The target was the transcription regulator PadR N-terminal domain-containing protein.

Target sequence: MTFNTGAALLDAVVLAVVSKEGTYGYKITQDVRSIVEVSESTLYPVLRRLQKDSCLETYDMEFAGRNRRYYKITPNGMIRLDGYRREWKLYRKNIEHVLFGEN

Starting binder sequence: NEEEEEEEDFLYDQAFNIMMDVLDILMAGEDDDDDDDDDDDDDEDDLLKKLIRRLKYSIAMIIYHALLKLVDEYIKKKRAQ

This is the structural model for those sequences.
Amino acid sequence: MTFNTGAALLDAVVLAVVSKEGTYGYKITQDVRSIVEVSESTLYPVLRRLQKDSCLETYDMEFAGRNRRYYKITPNGMIRLDGYRREWKLYRKNIEHVLFGEN
Amino acid sequence: NEEEEEEEDFLYDQAFNIMMDVLDILMAGEDDDDDDDDDDDDDEDDLLKKLIRRLKYSIAMIIYHALLKLVDEYIKKKRAQ
Repeated sequence: MTFNTGAALLDAVVLAVVSKEGTYGYKITQDVRSIVEVSESTLYPVLRRLQKDSCLETYDMEFAGRNRRYYKITPNGMIRLDGYRREWKLYRKNIEHVLFGEN
Repeated sequence: NEEEEEEEDFLYDQAFNIMMDVLDILMAGEDDDDDDDDDDDDDEDDLLKKLIRRLKYSIAMIIYHALLKLVDEYIKKKRAQ
């Protein structure tokens, strides 16, 4: 398993944000952009890909008399997120080795 | 107030949902074809599929930004009353 692109990091951040609690698409965008400098045009392919990969799913929920589309993480999405967490630990260690020398 | 903030947030979320729905319509069937092909095919059809896919995302983004402008103008006018 290799952590080989910035896109994999963004997938992990989106999954982590949604994993805290189910939320709606605009909120996901705000939350992710508060952590990572990314454009909205970069985020929509990620959400679509994670949904198509069955890592996210949607459900409708009424709030304040208005129907909203919520996203939640699936069991497959949690497995993928856990994989990203393990890969990040290795990646971080390698980067720190170069930046600071010996850990 | 909280009711106005909830309405504004809802309008932005509706713009988001419309953009995603437009993208789903534009991508219907083609994403499945792209994901199923694990054979190497560097022919002109593969390049055309990638260009069309990029165009579809661009169209959805144009629609989204237009919707965001409309929401922004609506909110500005409402607050100025």

Every structure and binding outcome described here was predicted by computation, not measured.

The first mutant combined Asp13Phe and Asn17Met in the binder's first helix and was predicted to weaken binding greatly. Asp13 had lain against target Tyr24 and Tyr26 and hydrogen-bonded to the backbone of Tyr26, while Asn17 had touched target Arg69. The mutant could not be placed reliably on the target. Phenylalanine cannot accept that hydrogen bond, a plausible cause, although both positions changed together.

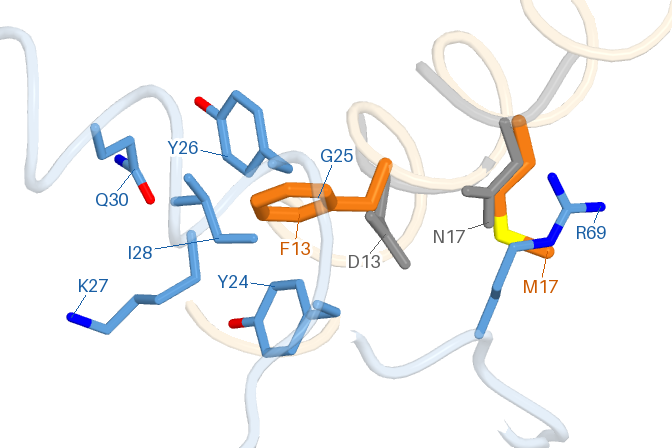
Asp13Phe and Asn17Met are laid onto the earlier pose near target Tyr24, Tyr26 and Arg69, with old side chains gray, new ones orange and target residues blue. In every panel, a dashed line is a polar contact in that particular model; only those that persist from model to model count as bonds in the text.

Tyr12Lys with Asp24Phe, also in the first helix, was superior by the score. Lys12 kept the tyrosine's contact with target Tyr26, and Phe24 exchanged a salt bridge to target Arg48 for packing against Arg48 and Gln51. Binder Phe16 also gained contact with target Tyr26, and binder Met20 with target Leu47. The helix may have settled more snugly, but neither substitution could be credited alone. Both were carried forward in the new incumbent.

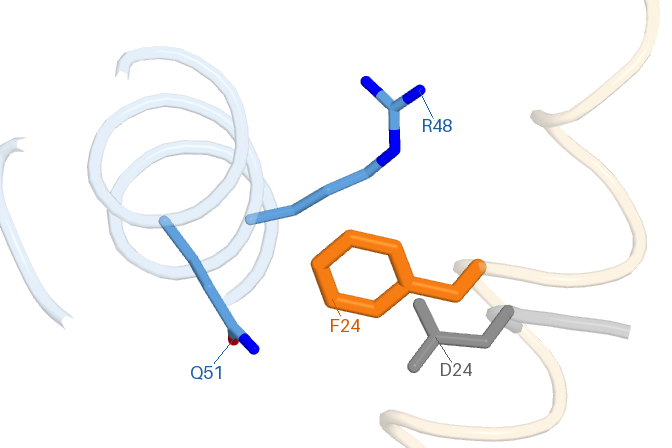
Asp24Phe is shown with target Arg48 and Gln51.

Predicted affinity was far lower with Asp9Glu and Asp21Gln. Asp9 had formed a hydrogen bond to target Tyr24, a contact with Tyr26 and a salt bridge to Arg68; Asp21 had paired with target Arg69. No dependable pose emerged. Glutamate keeps the charge but reaches farther, and glutamine is neutral, so either ion pair could have suffered.

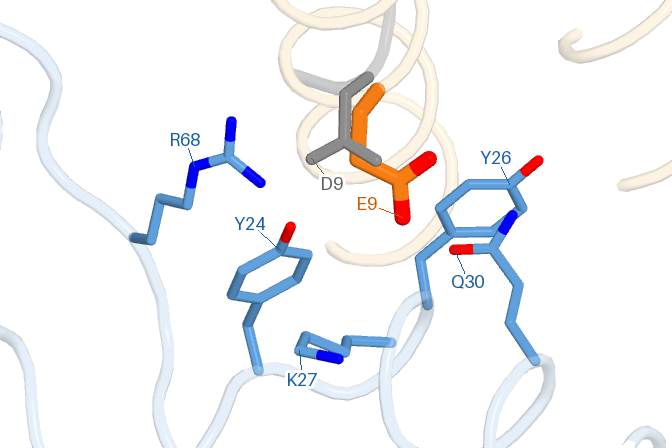
Asp9Glu is laid onto the earlier pose near target Tyr24, Tyr26 and Arg68.

Asn17Ser with Phe24Gln left predicted binding essentially unchanged, and the incumbent stayed. Ser17 only grazed target Arg69, and Gln24 made no lasting contact. Other contacts shifted, with binder Gln14 gaining a hydrogen bond to the backbone of target Asn67. Such gains may have offset the losses, but the ring at binder position 24 appeared dispensable.

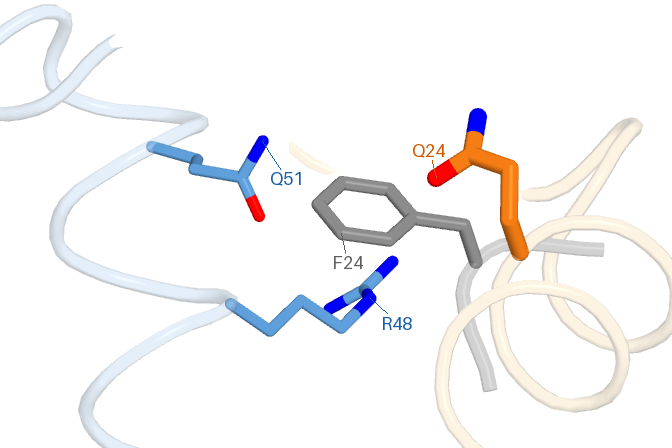
Phe24Gln is shown with target Arg48 and Gln51.

Asp13His, paired with Tyr64Phe in the second helix, was far inferior by the score. In the incumbent, Asp13 hydrogen-bonded to the backbone of target Gly25 and Tyr26, and Tyr64 rested on target Tyr44. The mutant's placement was uncertain. A small carboxylate suits exposed backbone amides, and the bulkier histidine probably could not stand in for it.

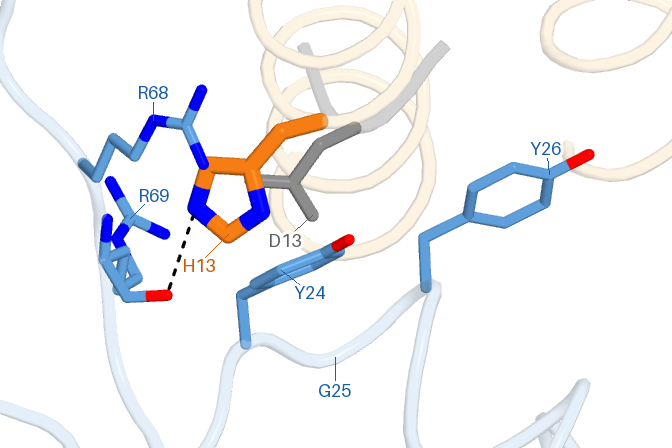
Asp13His is shown with target Tyr24, Gly25 and Tyr26.

Glu7Tyr and His65Trp made little difference to predicted affinity and were not kept. Tyr7 lay against target Arg66 as the glutamate had, while Trp65, in the second helix, lost the histidine's hydrogen bond to target Glu40. That bond apparently contributed little.

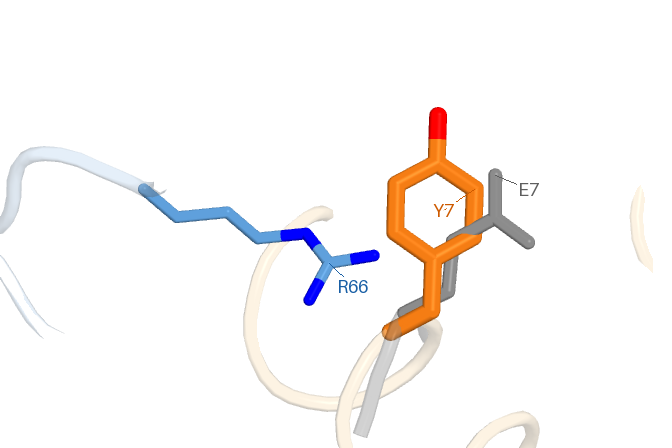
Glu7Tyr is shown with target Arg66.

The mutant bearing Asp13Ile and Gln14Met was predicted to diminish binding sharply. It had no trustworthy pose. Since Gln14 had scarcely reached target Asn67, the likelier cause was the exchange of Asp13 for a hydrocarbon side chain unable to hydrogen-bond to the target backbone.

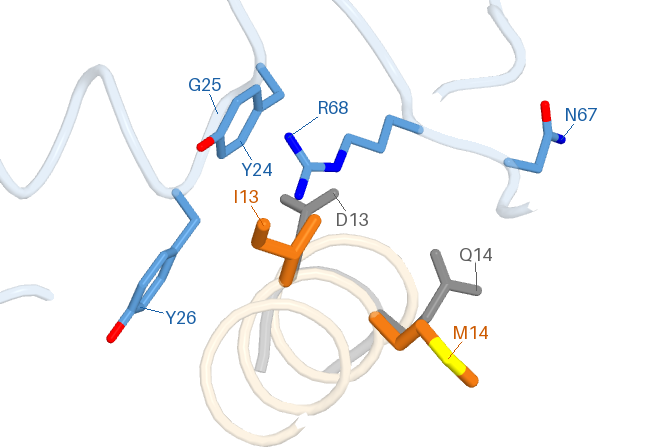
Asp13Ile and Gln14Met are shown with target Gly25, Tyr26 and Asn67.

With Asp21Glu and Tyr57Trp, predicted affinity was lower. Glu21 preserved the salt bridge to target Arg69, and Trp57, in the second helix, added target Tyr44 to the existing contact with Pro45. Binder Asn17 lost touch with Arg69, but the contacts offered no clear explanation.

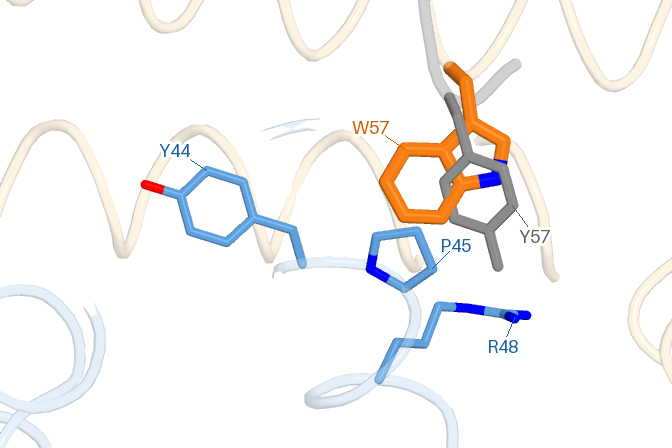
Tyr57Trp is shown with target Tyr44, Pro45 and Arg48.

Asp9Val with Phe24Tyr was inferior by the score. Val9 still touched target Tyr24 but gave up the hydrogen bond to it, the contact with Tyr26 and the salt bridge to Arg68. The binder's new Tyr24 did not hold on to target Arg48 or Gln51. The lost polar bonds offered a reasonable explanation, though either substitution could have contributed.

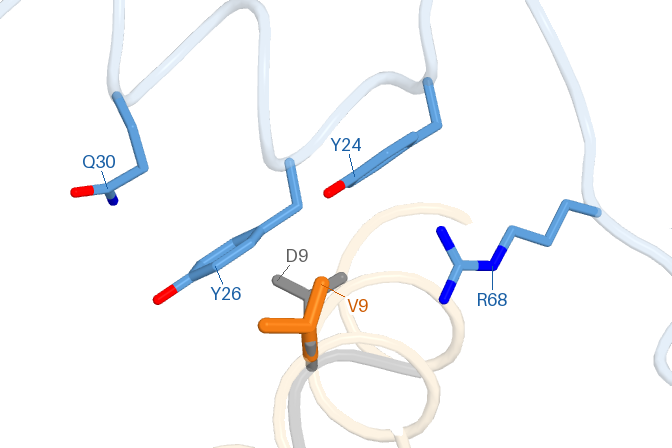
Asp9Val is shown with target Tyr24, Tyr26 and Arg68.

Together, Asp9Leu and Asp13Gln were predicted to weaken binding severely. Leu9 lay against target Tyr24 and Tyr26, and Gln13 against Tyr24, but the aspartates' hydrogen bonds and salt bridge were gone. A new salt bridge from binder Glu6 to target Arg68 did not make up the difference, suggesting that this patch needed precisely placed carboxylates.

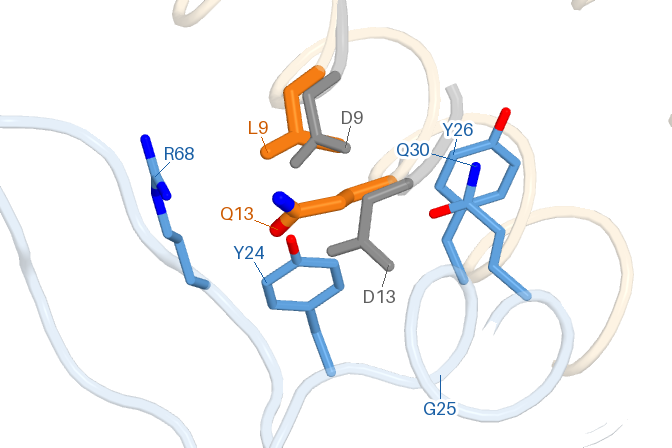
Asp9Leu and Asp13Gln are shown with target Tyr24, Gly25, Tyr26 and Arg68.

Phe10Leu with Phe24Tyr was predicted to diminish binding. Leu10 retained contact with target Arg66 and Arg68, although leucine lacks the aromatic face that suits arginine. Tyrosine at binder position 24 again failed to engage, and binder Glu7, Phe16 and Met20 lost contact with target Arg66, Tyr71 and Leu47, respectively. The cost could not be assigned to one substitution.

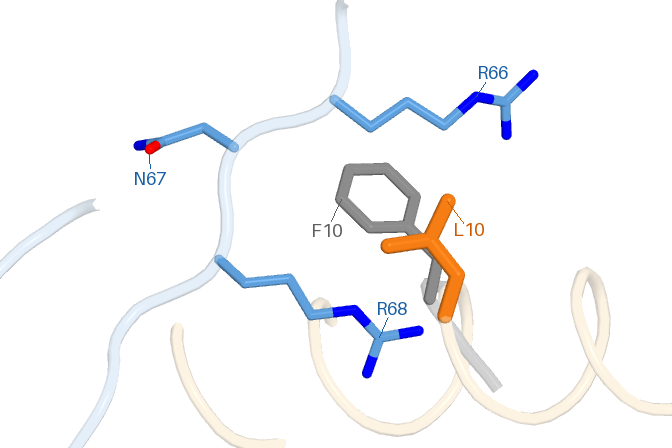
Phe10Leu is shown with target Arg66, Asn67 and Arg68.

Met19Tyr and Tyr64Phe scored about level with the incumbent, which was retained. Both new rings rested on target Tyr44, like the side chains they replaced. The tolerance of Phe64 here pointed to Asp13His as the main cause of the earlier pair's decline.

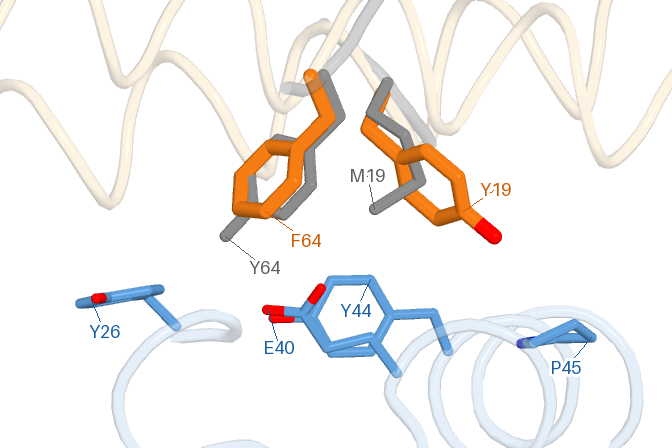
Met19Tyr and Tyr64Phe are shown with target Tyr26, Glu40, Tyr44 and Pro45.

Predicted affinity hardly moved with Phe24Gln and Asp33Lys, and neither was adopted. Gln24 again let go of target Arg48 and Gln51. Binder position 33, in the loop, had no persistent target contact with either charge, which probably explained why the reversal was tolerated.

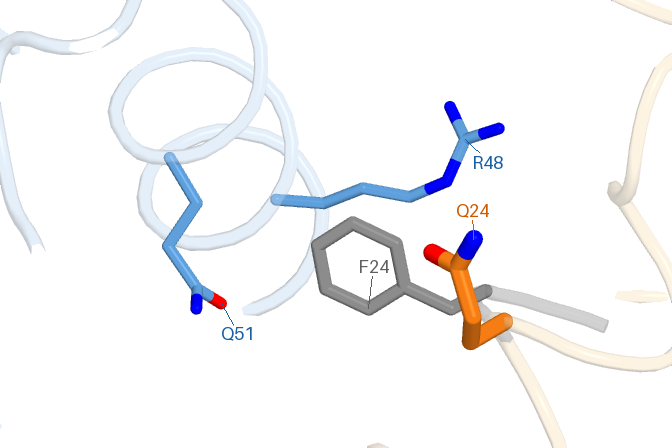
Phe24Gln is shown beside target Arg48 and Gln51.

Combining Asp13Ile with Asn17Asp gave a much lower predicted affinity. Ile13 fitted against target Tyr24, Tyr26 and Arg68, and Asp17 gained a hydrogen bond to the backbone of target Arg69. However, the bonds to the backbone of target Gly25 and Tyr26 vanished, and binder Asp9 lost its hold on target Tyr24. Nonpolar contact seemed a poor replacement for this network.

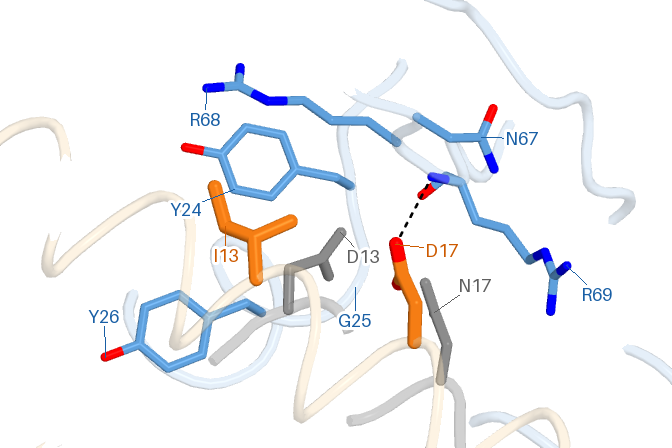
Asp13Ile and Asn17Asp are shown with target Tyr24, Gly25, Tyr26 and Arg69.

Glu7Asp with Asn17Val was predicted neither to boost nor to diminish binding appreciably, so the incumbent stood. Asp7 turned a simple contact with target Arg66 into a salt bridge, and Val17 touched target Arg69 as asparagine had. The added ion pair brought no evident benefit, perhaps because water competed for it.

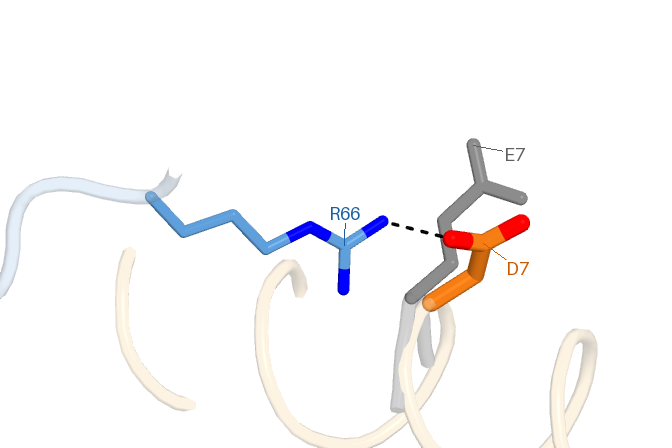
Glu7Asp is shown with target Arg66.

Leu23Ile in the first helix and Met61His in the second were predicted to strengthen binding. Ile23 kept the contact with target Arg48 and added Tyr44. His61 gave up the methionine's contacts with target Glu40 and Ser41, but hydrogen-bonded to Tyr44 while still lying against it. Binder Tyr57 also reached that tyrosine, as binder Tyr64 withdrew. A better fit around target Tyr44 may have explained the gain, and this mutant became the incumbent.

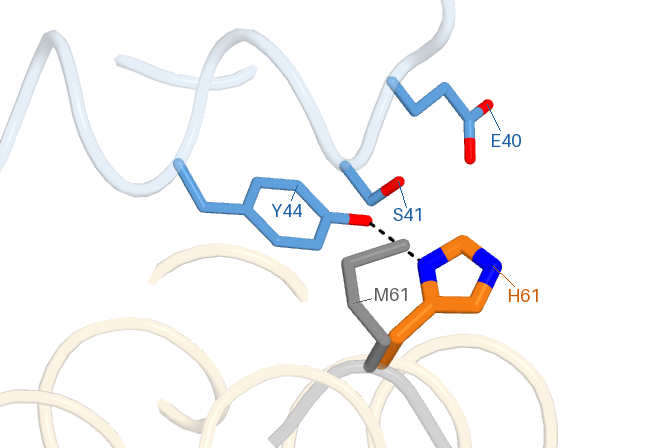
Met61His is shown with target Glu40, Ser41 and Tyr44.

Glu30Gln with His61Ile was comparable by the score and was not carried forward. Binder position 30, in the loop, only brushed the target in either form. Ile61 replaced the hydrogen bond with nonpolar contact across target Glu40, Ser41 and Tyr44, while binder Asp13 gained a salt bridge to target Arg68. The histidine's hydrogen bond therefore seemed replaceable.

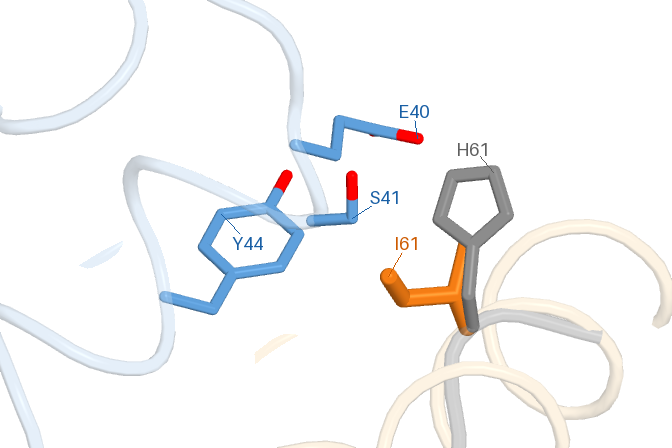
His61Ile is shown with target Glu40, Ser41 and Tyr44.

The best design overall carried Tyr12Lys, Leu23Ile, Asp24Phe and Met61His. It was far superior to the starting binder by the score, and its interface was predicted with confidence.

Final binder sequence: NEEEEEEEDFLKDQAFNIMMDVIFILMAGEDDDDDDDDDDDDDEDDLLKKLIRRLKYSIAHIIYHALLKLVDEYIKKKRAQ

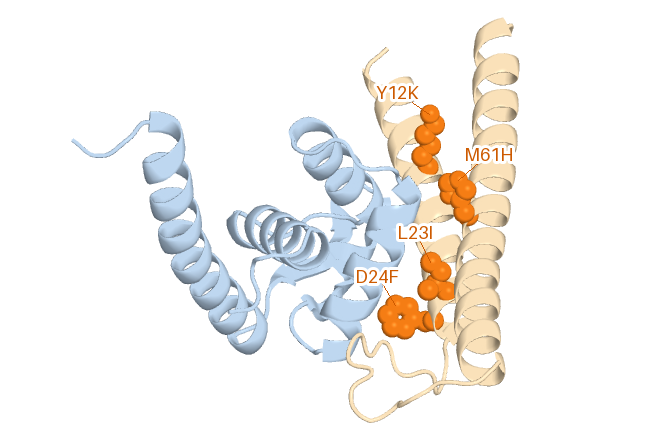
The final complex is shown with the target pale blue, the binder pale orange and the side chains that differ from the start as orange spheres.

Above all, the predictions favored short, acidic side chains at binder positions 9 and 13: Asp9 to engage target Tyr24 and Arg68, and Asp13 to accept a hydrogen bond from the backbone at target Tyr26. Every mutant that replaced either fared worse, always by a wide margin when Asp13 was involved, although each also carried a second substitution. The best design also kept Phe10 against target Arg66 and Arg68, Asp21 paired with Arg69, and Lys12 against Tyr26.

Farther along, the predictions favored largely nonpolar coverage of target Tyr44, Pro45, Leu47 and Arg48, supplied by binder Phe16, Met19, Met20, Ile23, Phe24, Met27 and Tyr57, with histidine or isoleucine at position 61. Binder positions 7, 17, 19, 30, 33, 64 and 65 tolerated some change without a predicted gain, and position 24 accepted glutamine. The models argued against replacing the anchoring aspartates, and suggested caution with tyrosine at position 24, leucine at 10, tryptophan at 57 and glutamine or glutamate at 21, which appeared only in inferior pairs.